The target is nitrogen regulatory protein P-II.

Target sequence: MEQIVCVVAVVERGKADKIVDKAKAAGAKGATIFYGRGTGESEIKKFLNIHIESSKEIILVLCERDNYRPILNAIVDAGRLKEPGTGIVFTLPIIDLIGLHHREEFDLPQE

Starting binder sequence: MSAEEKLRRIIGAIVMMAGQLAEALDEAKSLKELREMLEEIIANFLSYLKKELGIEVGEIYIYYTDPEIQKIFNEVMKKKLEEYRKQ

The predicted pose of the binder on its target:
Amino acid sequence: MEQIVCVVAVVERGKADKIVDKAKAAGAKGATIFYGRGTGESEIKKFLNIHIESSKEIILVLCERDNYRPILNAIVDAGRLKEPGTGIVFTLPIIDLIGLHHREEFDLPQE
Amino acid sequence: MSAEEKLRRIIGAIVMMAGQLAEALDEAKSLKELREMLEEIIANFLSYLKKELGIEVGEIYIYYTDPEIQKIFNEVMKKKLEEYRKQ
């Protein structure tokens, strides 16, 4: 049962730090914050042939399948994402990503 | 491709799609235009994951506060995942 769920939130600039704090309190072992513009690899932009322009902050948390719901709920609550205009949140389960048992194995940028 | 590089490309694709979704919400002038933009964004994302990275994703859930927009997200995602899985 080695399934990873990516929990991703897009929020207004300046709001991600509090949300990350609450996600960590709910069990997230780390989170990565990206600014929307200029984030991601230039090769990916070329491949997708798409330009992104946004001043939002993007929070990405890698969670285990059995533990993502408390983390998702903490993000939704802390970001007040049930209220209009506050942002979006989505989950993306990755089925066949071998070797993602430990976050440090993924070489993710630290906070 | 190394596992580390594959992971970086997956994360980059996810971040790119997240930015594109946020941009579509800000810029669409109608629910119809929003749906069209979302269909393209999600189709391109799924195609990239499958064709370039060879990964399969499960059910994707997108939450947004406006009920009409939430319905569009749900409908578009379901449609595109079904199309993606048939290929």

All structures and effects on binding described here were computed, not measured.

## Variant 1: D26S/E52D/Y64F

The predicted effect of D26S/E52D/Y64F on affinity was detrimental, and the starting design remained the baseline. Binder D26 had formed a salt bridge with target K56, loop residue Y64 had rested against target I88, and binder E52 had no stable partner. The variant could not be placed reliably on the target. Losing the salt bridge is a plausible cause, but no edit was tested alone.

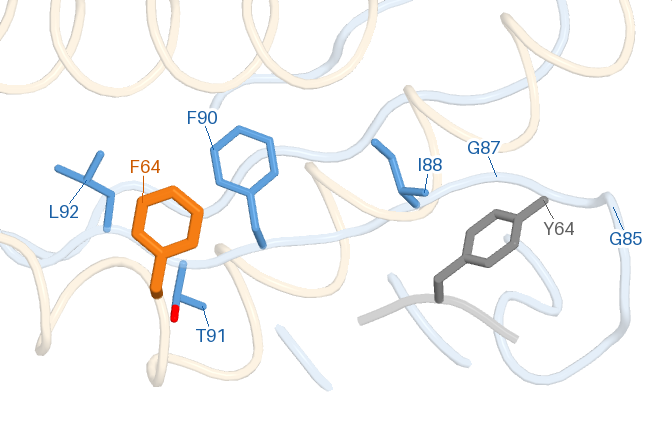
Y64F overlaid on the earlier pose near target G87 and I88, with the old side chain gray, the new one orange and target residues blue. The close-ups each come from a single predicted structure, whose polar contacts are dashed; the text goes by what most predictions agree on, which may be fewer bonds.

## Variant 2: Y61M/I62S

The Y61M/I62S variant was predicted to bind less avidly than the baseline. In the binder's strand, Y61 had made a backbone hydrogen bond with target T91, and I62 had lain against target F90. No dependable complex emerged after the edits. Methionine can still make a backbone bond, so the likelier problem was a small polar serine facing an aromatic ring.

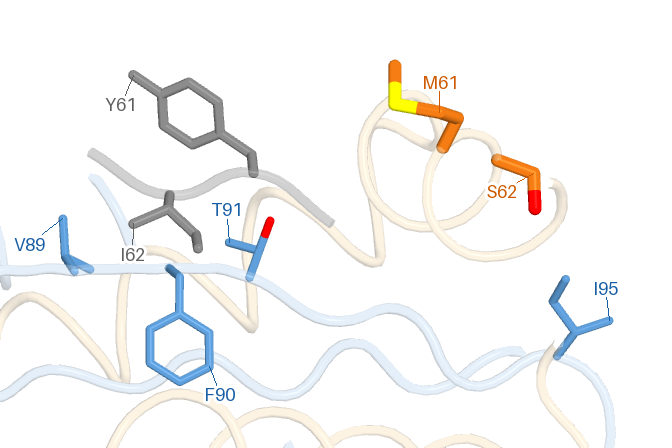
Y61M/I62S overlaid on the earlier pose beside target V89, F90 and T91.

## Variant 3: M17V/T65A

Computed against the baseline, M17V/T65A was strongly positive for binding, and both edits were carried forward. In the binder's first helix, V17 only grazed target F90, which methionine had contacted fully. Loop residue A65 kept threonine's contacts with target K82, E83 and P84. Alanine may sit more easily against that target loop, but the contacts do not explain so large a gain or say which edit supplied it.

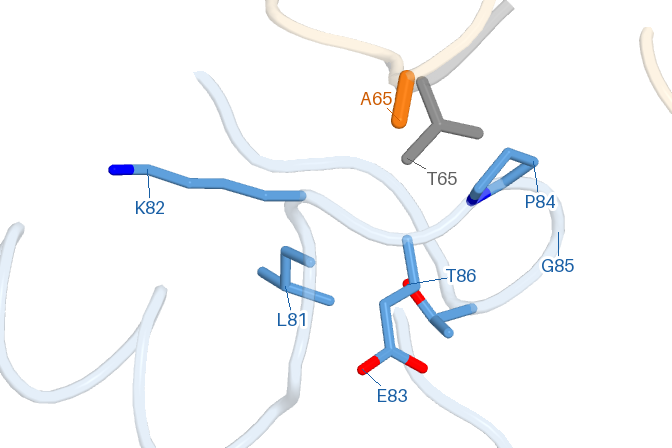
T65A beside target K82, E83 and P84.

## Variant 4: A3W/G12Y/Y48L

The modelled effect of A3W/G12Y/Y48L on affinity was unfavorable. In the first helix, W3 reached target F106, and Y12 covered target I44, which glycine had only skimmed. In the second helix, L48 lost tyrosine's contacts with target I44 and F47. The new rings may not have made up for that loss, or may have carried costs of their own.

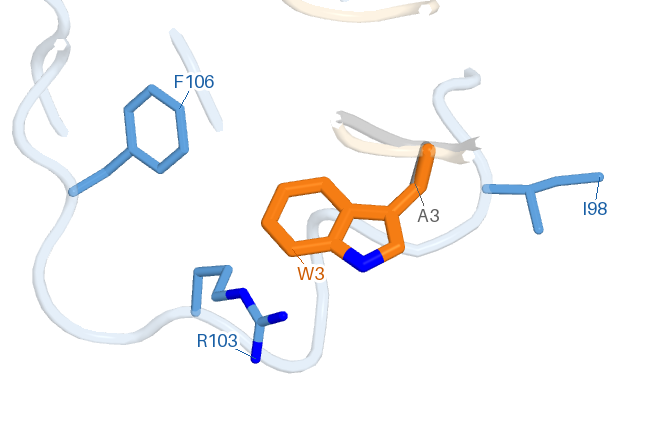
A3W with target I98, R103 and F106.

## Variant 5: A3E/G58A

The A3E/G58A variant was expected to bind more weakly than the baseline. Binder E3 met target L100, and binder R8 gained a hydrogen bond to the backbone of target F47. However, the binder's loop lost its backbone bonds from position 58 to target P93 and from E56 to target I95. Glycine allows backbone angles that alanine disfavors, and this pairing may need them.

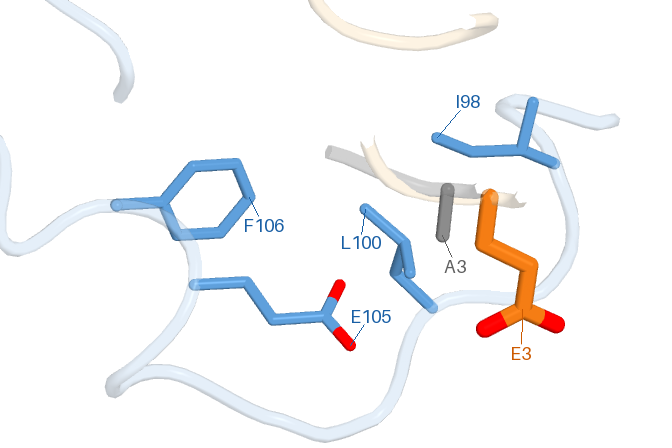
A3E with target I98, L100, E105 and F106.

## Variant 6: L7M/I62M

Relative to the baseline, the computed outcome of L7M/I62M was negative for binding. Binder L7 had nestled against target F106 and L108, whereas M7 only brushed the latter. Binder M62 still met target F90 and binder Y63 gained target L81, but binder I14 lost its own contact with F90. The flexible methionines may have held the hydrophobic face in shape less well than the branched residues.

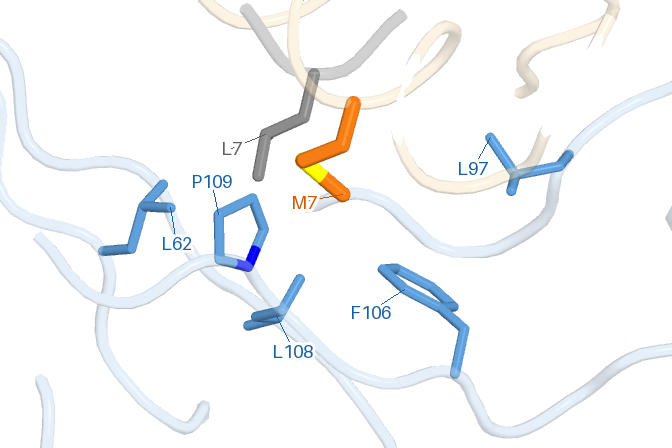
L7M among target L97, F106 and L108.

## Variant 7: L7R/I10M

The predicted effect of L7R/I10M on affinity was severely detrimental. Binder R7 traded leucine's packing for glancing contacts with target A31, F34 and L97, while M10 stayed as loosely associated with target I94 and L97 as isoleucine had been. Binder V15 gained target L48, but binder I14 lost target F90 and binder E56 lost its bond to target I95. A charge in nonpolar surroundings was the likelier culprit.

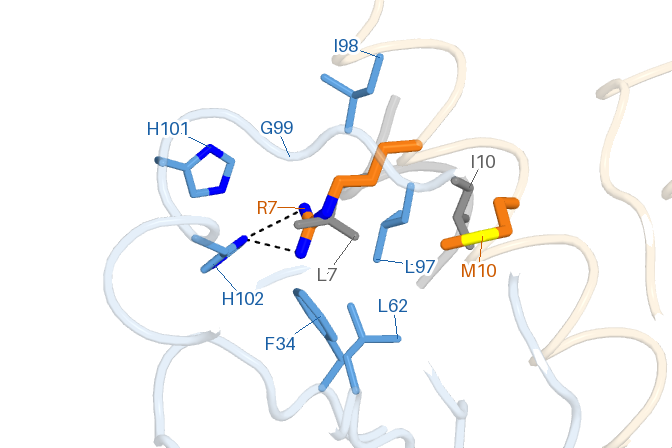
L7R/I10M near target F34, L62, L97 and I98.

## Variant 8: I60V/A65L

The I60V/A65L variant was predicted to bind far less avidly than the baseline. Both positions lie in binder loops, where I60 had contacted target L92 and A65 had fitted against target K82, E83 and P84. The new complex was too uncertain for its contacts to be read. Leucine may have crowded the target loop, valine may have fallen short of target L92, or both.

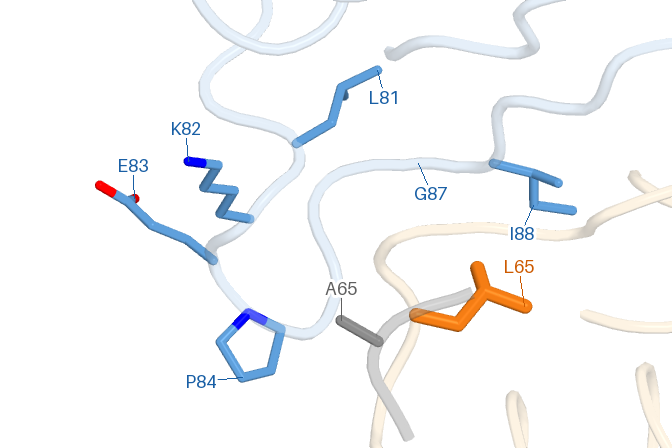
A65L beside target K82, E83, P84 and I88.

## Variant 9: R8H/A13L/G54L

Computed against the baseline, R8H/A13L/G54L came out negative for binding. In the first helix, H8 gained contact with target F47, while L13 lost alanine's faint touch on target I44. Binder loop position 54 had no lasting target contact before or after. These small changes do not explain the decline.

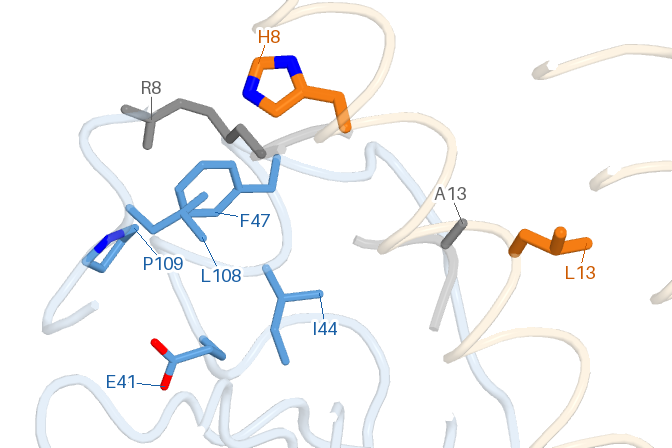
R8H/A13L near target E41, I44 and F47.

## Variant 10: R8A/Y64Q

The expected effect of R8A/Y64Q on affinity was harmful. Binder R8 had lacked a consistent partner, and A8 only grazed target F47. Binder Y64 had lain across target G87 and I88, which Q64 merely skimmed, and binder E56 lost its packing against target I95. A broad ring probably covers the G87 and I88 patch better than a flexible amide does.

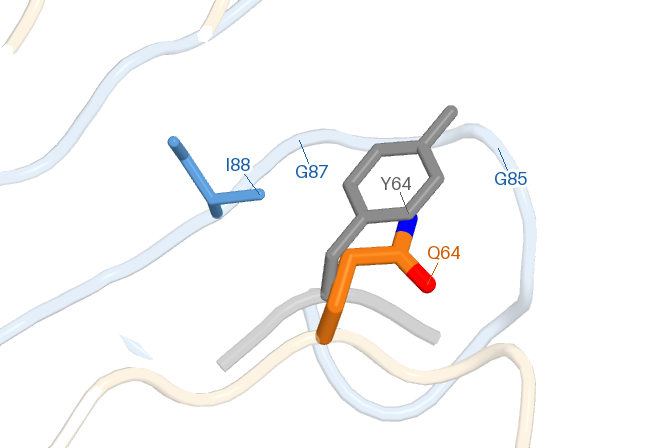
Y64Q with target G85, G87 and I88.

## Variant 11: Y48M/G58A

The Y48M/G58A variant was modelled as binding much more weakly than the baseline. Binder M48 kept target I44 but lost target F47. As in variant 5, the backbone bonds to target P93 and I95 disappeared. Binder F45 also left target L92, although binder V17 gained fuller contact with target F90. The repeated loss of backbone pairing points to G58A, though it was never tested alone.

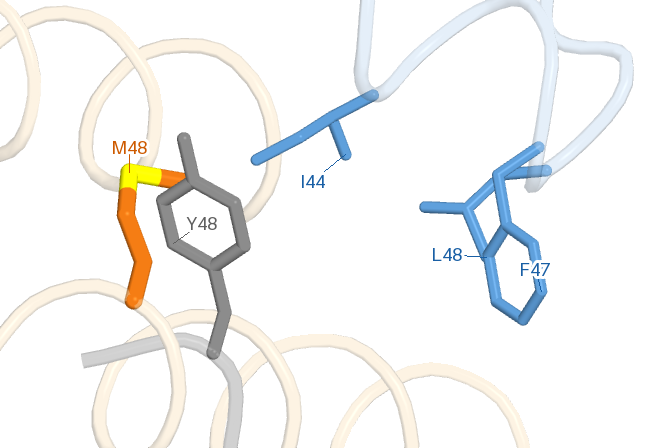
Y48M beside target I44, F47 and L48.

## Variant 12: L25Y/E56Q/Y63F

Compared with the baseline, the computed result of L25Y/E56Q/Y63F was strongly negative for binding. Binder L25 had leaned on target I88, whereas Y25 only brushed target G85. Binder Q56 lost the backbone bond to target I95, while F63 kept tyrosine's contacts with target K82 and V89. Binder A22 gained target V10, but binder I14 and Y64 lost target F90 and G87, respectively. A bulky ring at position 25 may have unseated the first helix.

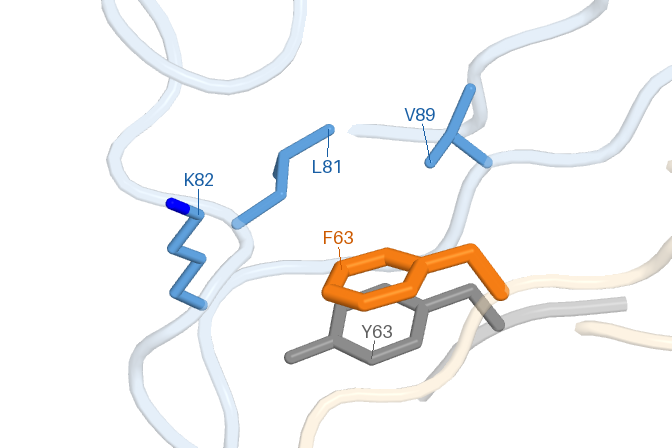
Y63F with target L81, K82 and V89.

## Variant 13: I10L/M16D/E23D

The predicted effect of I10L/M16D/E23D on affinity was beneficial, and this variant became the baseline. Binder L10 settled against target I94, which isoleucine had scarcely reached, and binder I55 joined it there. Binder D16 gave up methionine's contacts with target I44, K45, L48 and I52, and D23 lightly touched target E53. Better packing around target I94 may have outweighed that loss, though the edits were not separated.

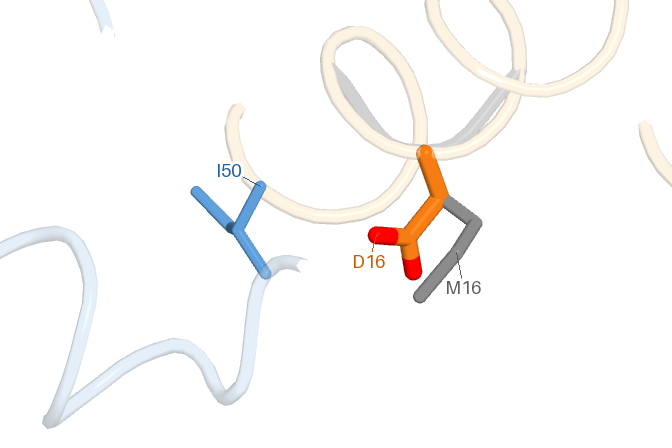
M16D near target I50, with the old binder overlaid on the new pose.

## Variant 14: G19R/L21Y/F45P

The G19R/L21Y/F45P variant was expected to bind far less avidly than the baseline. Binder R19 made fuller contact with target I58, but Y21 lost leucine's hold on target F90, and P45 lost phenylalanine's on target L92. Binder I14 also parted from target F90, while contacts were gained at target L81 and P84. Proline tends to break helices, so distortion of the second helix may have compounded the loss of central packing.

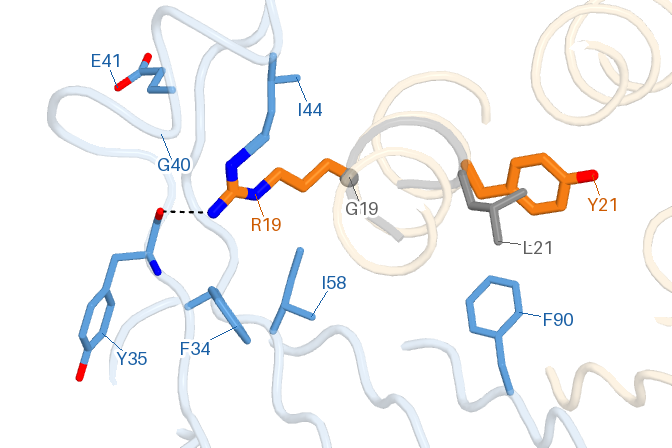
G19R/L21Y near target F34, I58 and F90, with the old binder overlaid on the new pose.

## Variant 15: E56N/Y63F

Computed against the baseline, E56N/Y63F was about flat for binding, and the edits were not kept. Binder N56 retained the backbone bond to target I95 and added one to target D96, but lost glutamate's packing against the former. Binder F63 again preserved the contacts with target K82 and V89. The tyrosine hydroxyl thus looked dispensable, suggesting that variant 12 suffered from its other edits.

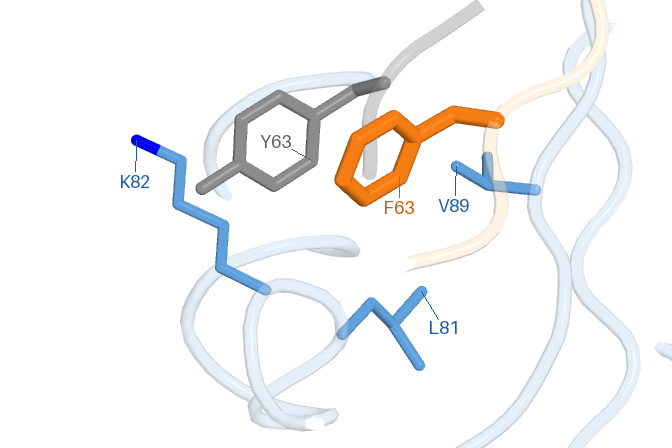
Y63F beside target L81, K82 and V89.

## Variant 16: V17F/D23K/G54H

The modelled effect of V17F/D23K/G54H on affinity was favorable, and all three edits were kept. Binder F17 pressed against target F90, which valine had hardly reached, while K23 and H54 had no stable target partners. Aromatic packing is the most visible explanation, but a longer-range effect of the charge reversal at position 23 cannot be excluded. Nor is bulk at position 17 a simple rule, since variant 3 improved while reducing it.

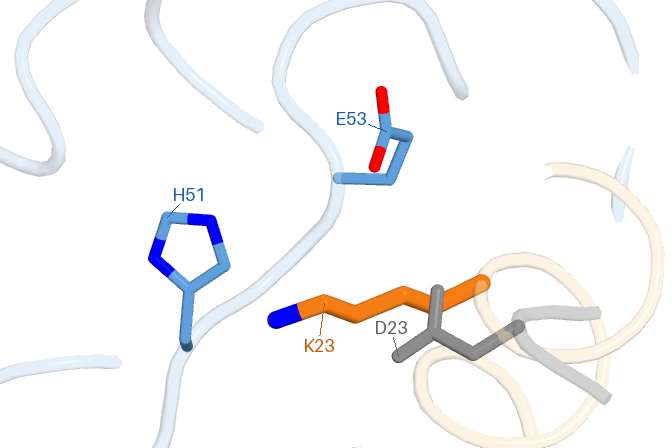
D23K near target H51 and E53.

## The best design and what the target wants

Variant 16 was the best design overall. It differed from the start by I10L/M16D/M17F/E23K/G54H/T65A and was predicted to bind far better, with a confidently modelled interface.

Final binder sequence: MSAEEKLRRLIGAIVDFAGQLAKALDEAKSLKELREMLEEIIANFLSYLKKELHIEVGEIYIYYADPEIQKIFNEVMKKKLEEYRKQ

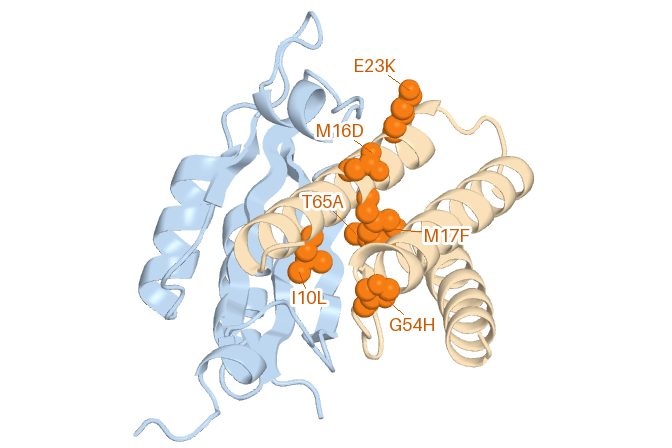
The whole final complex, with the target pale blue, the binder pale orange and side chains that differ from the start as orange spheres.

The predictions favor a hydrophobic face laid over the target's strands, centred on target I88, F90, L92 and I94. Binder I14, F17, A18, L21 and I62 surrounded target F90, while binder I14, F45, V57 and I60 covered target L92. Binder L10 and I55 met target I94, and binder L25 and Y64 met target I88. Every variant reported to lose the contact between binder I14 and target F90 fared worse.

They also favor backbone pairing from binder positions 56, 58, 61 and 63 to target I95, P93, T91 and V89, respectively. Asparagine at 56 and phenylalanine at 63 were tolerated together when that pairing survived, and binder positions 16, 23 and 54 accepted polar or charged residues.

Because edits always came in groups, preferences at single positions remain inferences. On the binder, the predictions favor leucine at 7, 10, 21 and 25, aromatic rings at 17, 45, 48 and 64, isoleucine at 60 and 62, glycine at 58 and alanine at 65. They argue against charge at 7, tyrosine at 21 or 25, proline in the second helix, alanine at 58, smaller polar replacements at 62 or 64, and bulk at 65.